The target is the nitrate reductase delta subunit from Cyanophyceae, or possibly one domain of it.

Target sequence: MNLFSRQKADPQKIQTIKTWIGETFHLPSDIPISISQLTCTEPGCPPIETVISIMKTSTETYKIHKAVEEIQYHDISQLKN

Starting nanobody binder, numbered sequentially along the chain: QVQLVESGGGSVQAGGSLRLSCAASGSISRFAWMAWFRQAPGKGREGVAVIIGEPYYADAVKGRFTISQDNAKNTLYLQMNSLKPEDTAMYYCAAIDKYSDDGFDYPDSPDTYWGQGTQVTVSS

Predicted complex (target, then binder):
Amino acid sequence: MNLFSRQKADPQKIQTIKTWIGETFHLPSDIPISISQLTCTEPGCPPIETVISIMKTSTETYKIHKAVEEIQYHDISQLKN
Amino acid sequence: QVQLVESGGGSVQAGGSLRLSCAASGSISRFAWMAWFRQAPGKGREGVAVIIGEPYYADAVKGRFTISQDNAKNTLYLQMNSLKPEDTAMYYCAAIDKYSDDGFDYPDSPDTYWGQGTQVTVSS
């Protein structure tokens, strides 16, 4: 029902994920990274998905069909390819 | 800081259309996302549409509402077609800075900017 998931994420987990993104994409520390948790209503989709925006000169957006708390390193390292 | 001002609300009969605008006092490229929320009387505020790289919509408005933005005009839009009485609500523009210190870009964050809202009333 709600567009944004109301499931809160641990701030430490968020920072860990941002660190993994920075390492995976070799980002300078000043590149903003946005992490948002949305409700997924597509068939076969888990009820919560995570949207990651890497805001370089152009913004690159990635989706992971997991809640933030469920994201593991391999979910991030595989985004590059 | 940044001000968001909504406009375009009004009264319309069911089946009608309205276009909402949200003018920002500064560059909207500074935001990680911009979104429309709405609140009907006696209900909680709910997300309607957001742009995060691409548009996302609440199920209740898919196929009827279109969110868009014009970076040159620093304005967010919501085109609302096929309006229904259940769309009656105060509509709010929201945005979050891409350098938010919250660490998680959630709309309940104290880093979220909100407009004062514009009323949409749909009569049957």

The structures and binding effects described here, however plausible, are computed rather than measured.

What happens to binding when the binder carries K98P and F104Y, both in CDR3?

Prediction: Binding probably stays level. Pro98 rests against the target's Pro32 and Met55 just as lysine did. Tyr104 keeps target Ile14 and reaches Ala9, but gives up the strand from Ile35 to Gln37, perhaps an even trade. The starting design remains the parent.

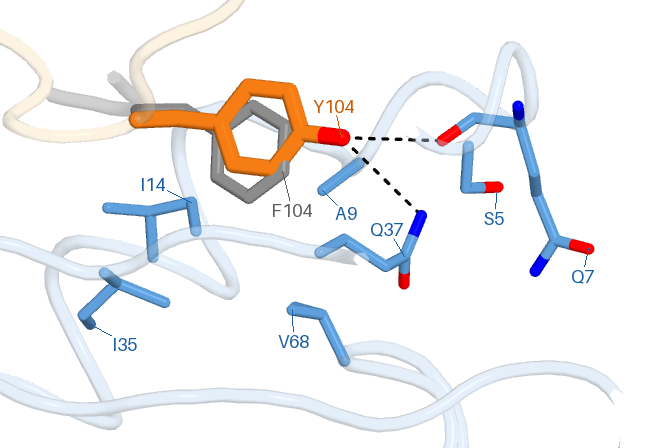
F104Y near target Ala9, Ile14 and Gln37, with the old side chain gray, the new one orange and target residues blue. Dashes in these pictures mark polar contacts in a single prediction; the text goes by what most predictions agree on, which may be fewer bonds.

Is it correct to say that a variant with the CDR3 mutations G103D and Y106L outperforms the parent?

Prediction: Incorrect; performance is on par. Asp103 forms a salt bridge with target Lys18, which glycine only grazed. Leu106 moves to target Phe4, giving up tyrosine's hold on Ser5 and Arg6. Gain and loss may cancel, and neither mutation is kept.

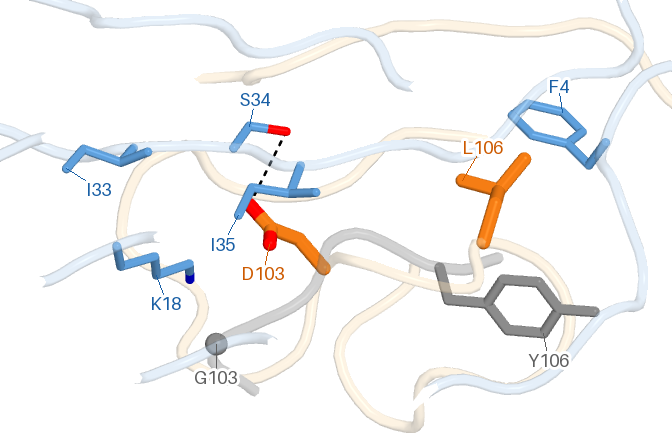
G103D and Y106L with target Phe4 and Lys18, the old binder overlaid on the new pose.

Is P107E, in CDR3, likely to be harmful to binding?

Prediction: No, likely beneficial. Proline lay against target Phe4, whereas glutamate forms a salt bridge with Arg6. Nearby, the binder's Asp105 leaves target Ser34 to pair with Lys8, and its Trp33 gains a hydrogen bond to target Ser36. Acidic side chains appear to suit this basic stretch of the target. This variant becomes the parent.

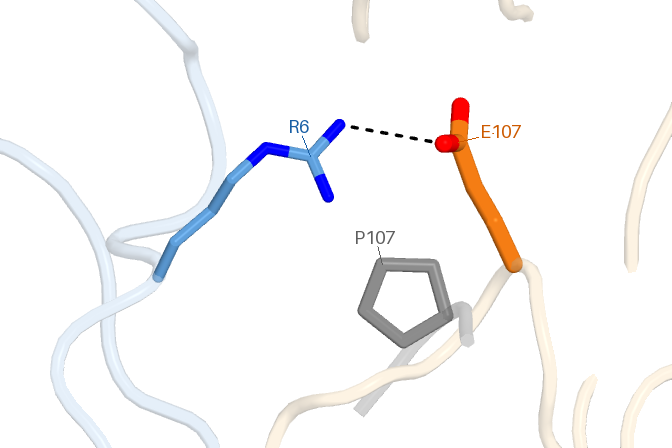
P107E with target Arg6, the old binder overlaid on the new pose.

Is binding lower or higher after V50L and D59I in CDR2?

Prediction: Lower. Leu50 keeps target Phe4 but exchanges Leu3 for Leu38, which the binder's Ile52 stops touching. Ile59 still meets target Thr41 but cannot hydrogen-bond to it as aspartate did. Either crowding or the missing bond could be responsible, and the parent stays.

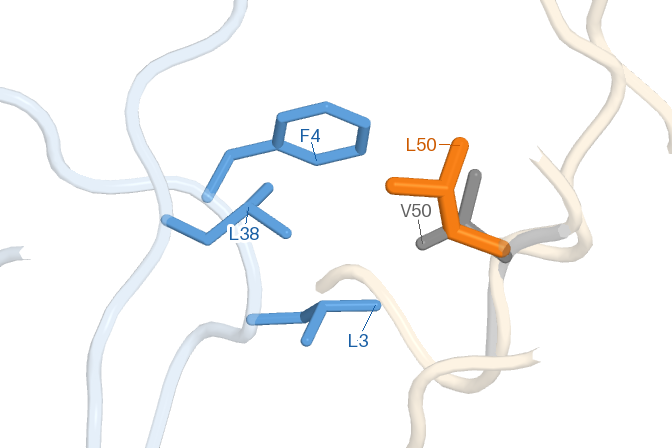
V50L among target Leu3, Phe4 and Leu38.

How does binding respond to Y56W in CDR2 together with Y99I in CDR3?

Prediction: It probably deteriorates sharply. Trp56 adds target Glu49 and Val51 to tyrosine's partners, Leu38 and Lys63. Ile99, however, loses the aromatic ring's contact with target Pro32, and the binder's hydrogen bonds to Ser36 and from Asp59 to target Thr41 disappear. The broader ring apparently does not compensate and may itself disturb the fit. Both mutations are dropped.

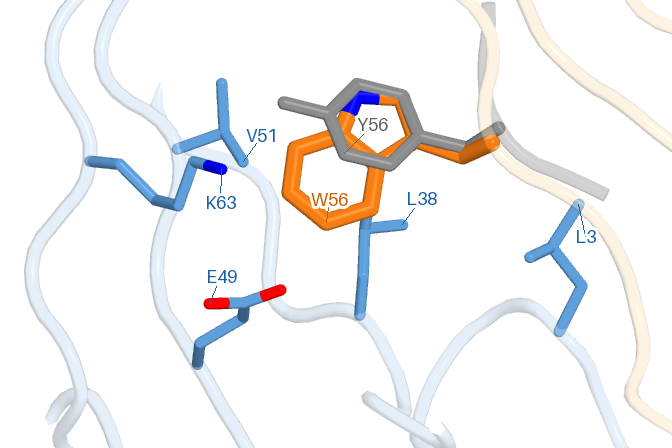
Y56W beside target Leu38, Glu49, Val51 and Lys63.

Does a variant with I52V and G53Y in CDR2 outperform the parent?

Prediction: No; it underperforms badly. The shorter Val52 keeps target Val51 but loses Leu38. Where glycine only brushed target Thr61, Tyr53 lies across Val51, Thr61 and Lys63, hydrogen-bonding to the lysine while the binder's Tyr56 comes away from it. The ring may displace useful packing, though the shortened neighbour could also be at fault. The parent stands.

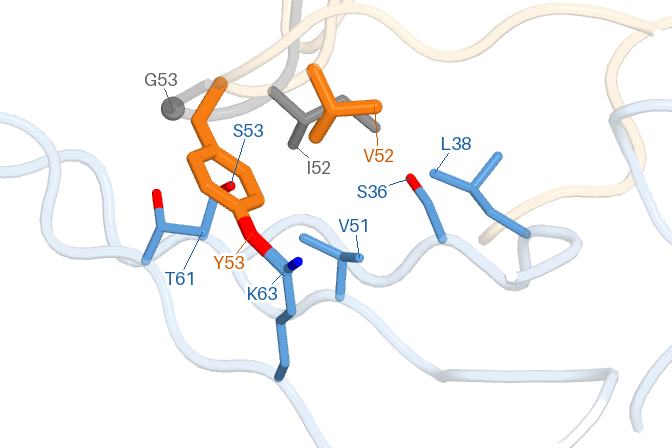
I52V and G53Y near target Leu38, Val51, Thr61 and Lys63.

Is E54L, in CDR2, likely to harm binding?

Prediction: Yes, likely harmful. Glu54 formed a salt bridge with target Lys63, while leucine finds no lasting partner, and the binder's Tyr56 also slips off that lysine. This lone mutation suggests that the charge pair helps hold CDR2 in place, so glutamate stays.

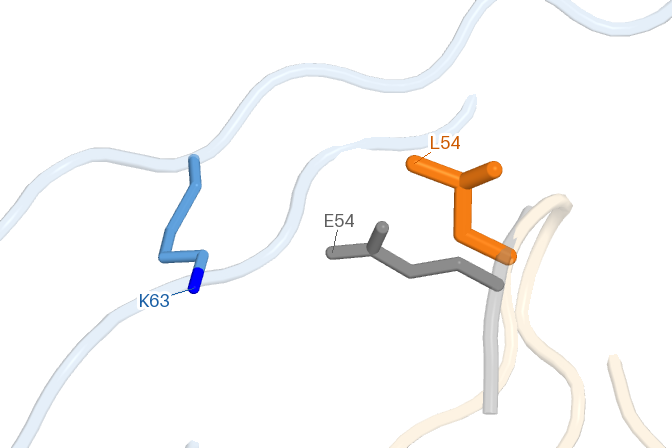
E54L beside target Lys63.

Is binding lower or higher with A32S in CDR1 and D102Y in CDR3?

Prediction: Lower. Ser32 touches target Met55 as alanine did, and Tyr102 reaches target Pro11 where aspartate had no regular partner. These contacts do not explain the decline, although a hydroxyl may sit poorly against nonpolar methionine. The pair is discarded.

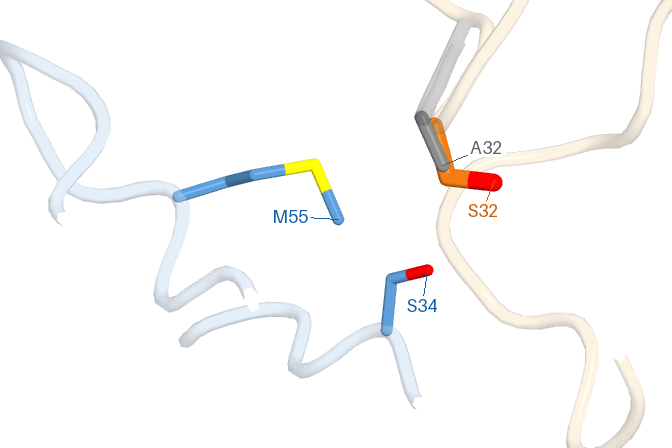
A32S near target Ser34 and Met55.

What happens when the binder carries I96L and D105N in CDR3?

Prediction: Binding probably stays level. Neither isoleucine nor leucine at 96 holds a contact with the target. Neutral Asn105 only skims target Lys8, ending aspartate's salt bridge. That bridge seems dispensable, unless Leu96 offsets its loss. The parent is unchanged.

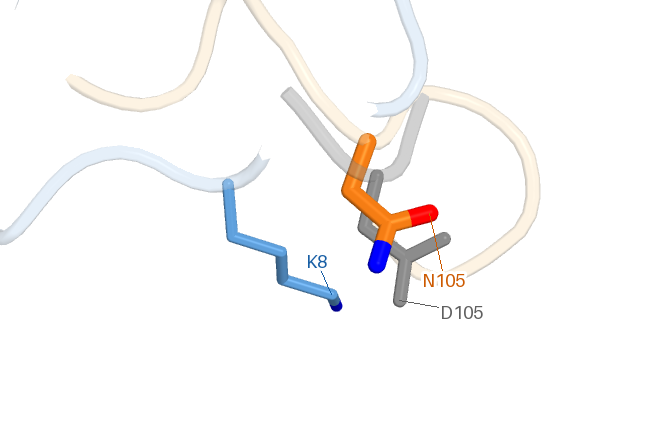
D105N beside target Lys8.

Is it correct that A32H in CDR1, combined with V50L in CDR2, outperforms the parent?

Prediction: Incorrect; it falls far short. His32 extends beyond alanine's partner, target Met55, to touch Ser34 and hydrogen-bond with Ser36 and Ser53. Leu50 again trades target Leu3 for Leu38, which binder Ile52 again loses. Both residues are larger, so the new contacts may reflect crowding. Neither is kept.

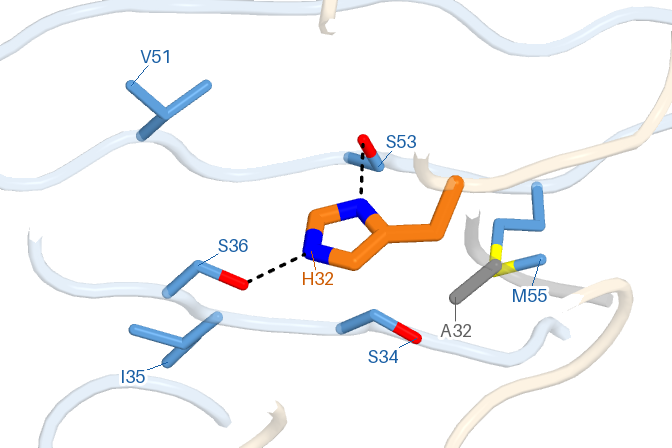
A32H among target Ser34, Ser36, Ser53 and Met55.

Are D105T and E107A, in CDR3, likely to be harmful?

Prediction: Yes, likely harmful. Thr105 leaves target Lys8 for Ser36 and Gln37, while Ala107 loses the salt bridge to Arg6 and scarcely reaches Phe4. Since neutralizing position 105 was tolerated earlier, Glu107 is probably the greater loss. Both acids are retained.

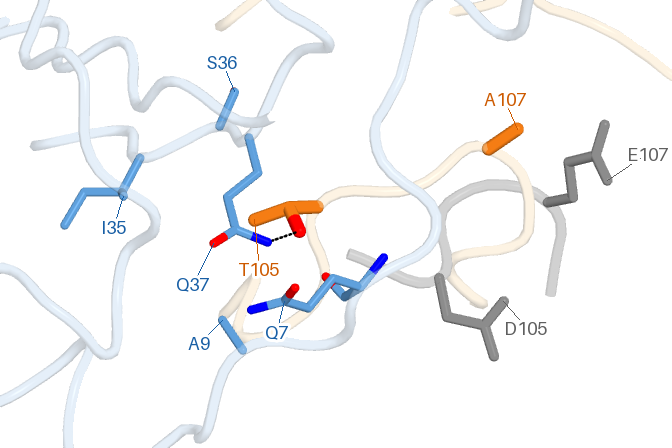
D105T and E107A near target Ser36 and Gln37, the old binder overlaid on the new pose.

Is binding lower or higher after D102Y alone?

Prediction: Neither; essentially the same. This time tyrosine, like aspartate, makes no persistent contact with the target. That points to A32S as the likelier cause of the decline when the two were combined. The parent keeps Asp102.

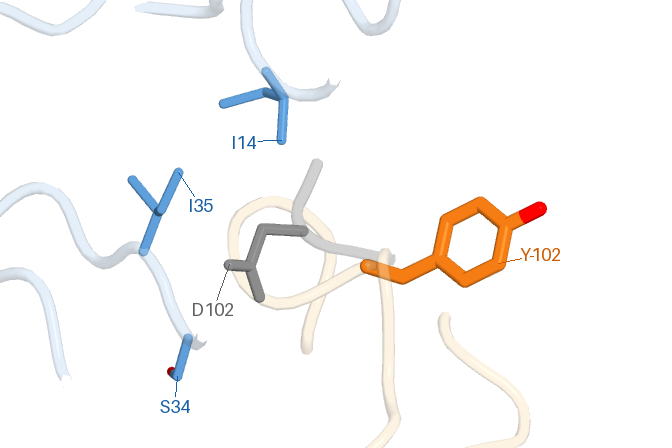
D102Y with target Ile14, Ser34 and Ile35.

What happens to binding with G53M in CDR2?

Prediction: It probably deteriorates. Methionine settles against target Thr59 and Thr61, where glycine made hardly any contact. Meanwhile the binder's Ile52 loses target Leu38, and its Phe104 loses target Ile35. As with tyrosine here, added bulk seems to unsettle existing packing, so glycine stays.

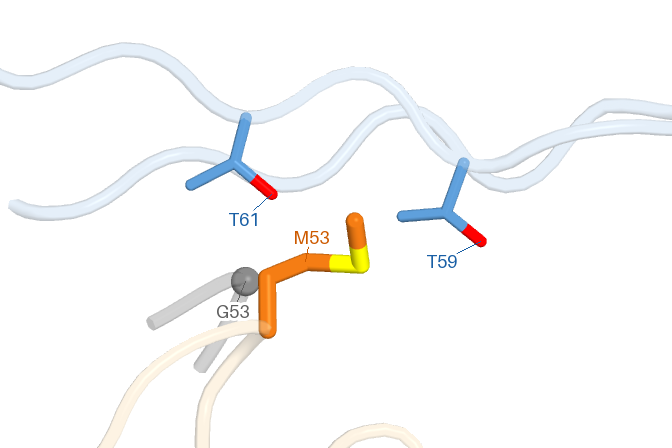
G53M beside target Thr59 and Thr61.

Does a variant with F31L in CDR1 and V50Y in CDR2 outperform the parent?

Prediction: No; it does much worse. The variant cannot be placed reliably on the target, so its contacts are unknown. Phe31 only grazed target Met55, whereas Val50 nestled against Leu3 and Phe4. Tyrosine may be too large for that space, though F31L could contribute. The parent stands.

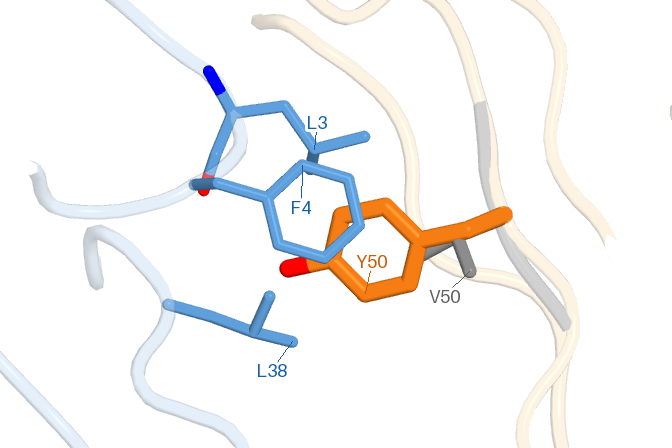
V50Y with target Leu3, Phe4 and Leu38, the variant overlaid on the earlier design's pose.

Are R30V in CDR1 and G103F in CDR3 likely to harm binding?

Prediction: No, likely beneficial. Position 30 has no stable target contact before or after. Phe103 rests on target Ser34, where the parent's glycine offered nothing, and binder Tyr56 gains target Val51. The ring may fill vacant space, and removing arginine may suit a target with many basic residues, but the effects cannot be separated. Both mutations enter the new parent.

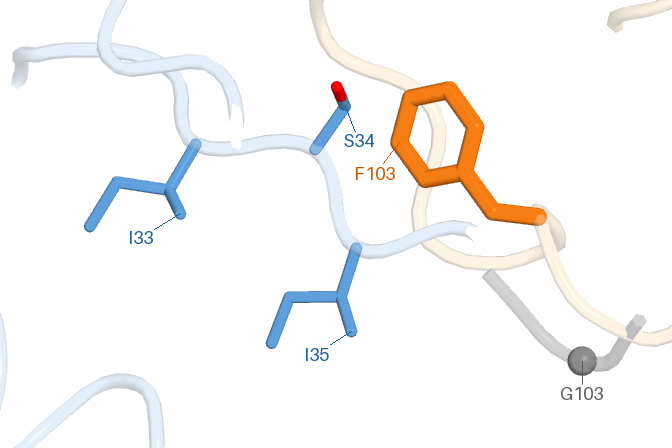
G103F near target Ile33, Ser34 and Ile35, the old binder overlaid on the new pose.

Is binding lower or higher after Y56D and D59E in CDR2?

Prediction: Lower. Asp56 keeps target Leu38 and forms a salt bridge with Lys63, but loses Val51 and brings its charge close to the target's Glu49. The longer Glu59 almost loses target Thr41. Repulsion and thinner packing plausibly outweigh the new bridge, and both mutations are dropped.

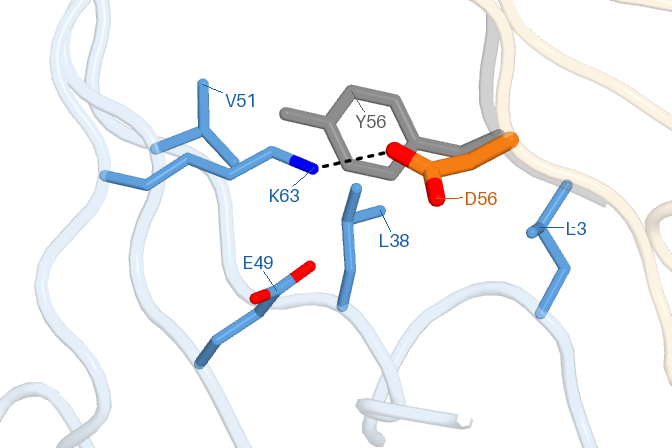
Y56D among target Leu38, Glu49, Val51 and Lys63.

What happens when the binder carries E54S in CDR2 and K98P in CDR3?

Prediction: Binding probably deteriorates severely. Ser54 replaces the salt bridge to target Lys63 with a hydrogen bond, and binder Phe104 loses target Ile35 and Val68. Pro98 preserves lysine's contacts with target Pro32 and Met55. Because proline was tolerated before and E54L was not, the missing glutamate is the stronger suspect. The parent is unchanged.

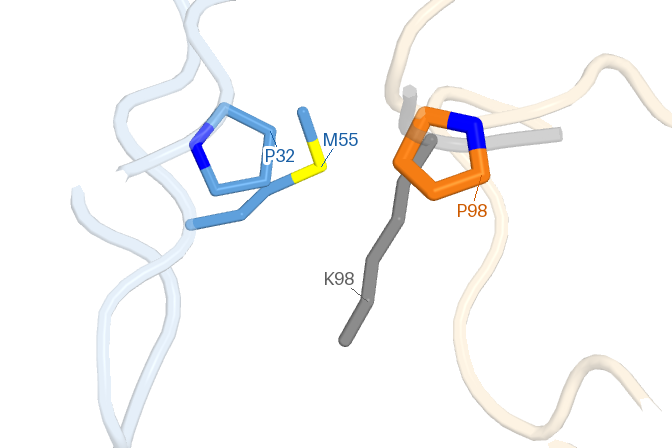
K98P beside target Pro32 and Met55.

Is it correct that a variant with I96L and K98P in CDR3 outperforms the parent?

Prediction: Correct; it outperforms the parent and is kept. Leu96 just reaches target Ser34, where isoleucine had no contact, and Pro98 retains Pro32 and Met55. Elsewhere, binder Val30 meets target Met55, Tyr56 hydrogen-bonds to target Lys63, and Tyr99 to the backbone of target Asp30. Binder Phe103 leaves target Ser34, and Phe104 leaves target Ala9 and Ile14. The mutations may work by reshaping the loop, although neither is tested alone.

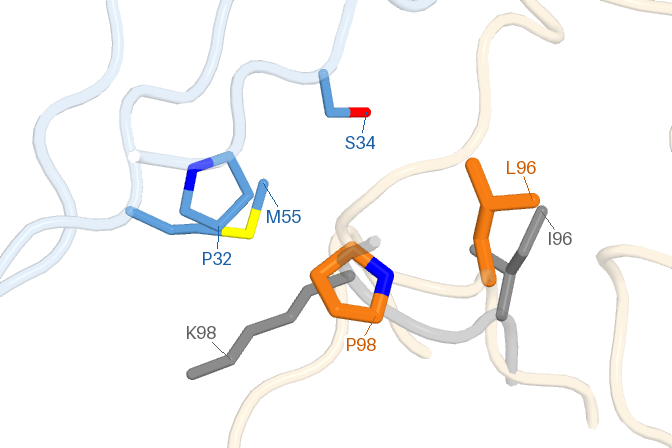
I96L and K98P near target Pro32, Ser34 and Met55.

The best design overall carries R30V, I96L, K98P, G103F and P107E. It is predicted to bind far better than the start, with a confidently modelled interface.

Final sequence: QVQLVESGGGSVQAGGSLRLSCAASGSISVFAWMAWFRQAPGKGREGVAVIIGEPYYADAVKGRFTISQDNAKNTLYLQMNSLKPEDTAMYYCAALDPYSDDFFDYEDSPDTYWGQGTQVTVSS

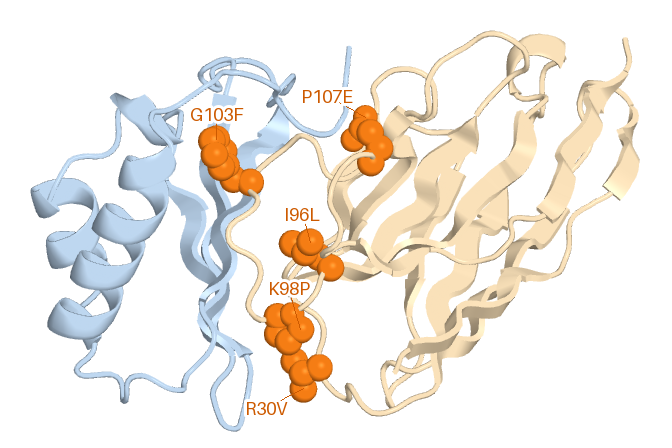
The whole final complex, with the target pale blue, the binder pale orange and side chains that differ from the start as orange spheres.

What, then, does this target want from a binder? The predictions favor acidic side chains facing its basic ones: binder Glu54 for target Lys63, and Glu107 for Arg6. In the final model, binder Asp105 also pairs with target Arg6, and Asp101 with Lys18.

They also favor well-fitted hydrophobic packing. The binder's Trp33, Phe37, Val50 and Tyr106 surround target Phe4, while its Ile52 and Tyr56 cover target Leu38. Binder Pro98 and Tyr99 rest on target Pro32, and the aromatic Phe103 ends up against target Ala9, Ile14, Gln37 and Val68. Binder Asp59 and Lys62 supply hydrogen bonds to target Thr41.

The predictions argue against removing the charge at binder positions 54 or 107, adding bulk at Ala32, Val50 or Gly53, and placing an acid at 56 near target Glu49. Several of these warnings rest on paired mutations, but together they suggest that extra contacts help only when they leave the existing fit intact.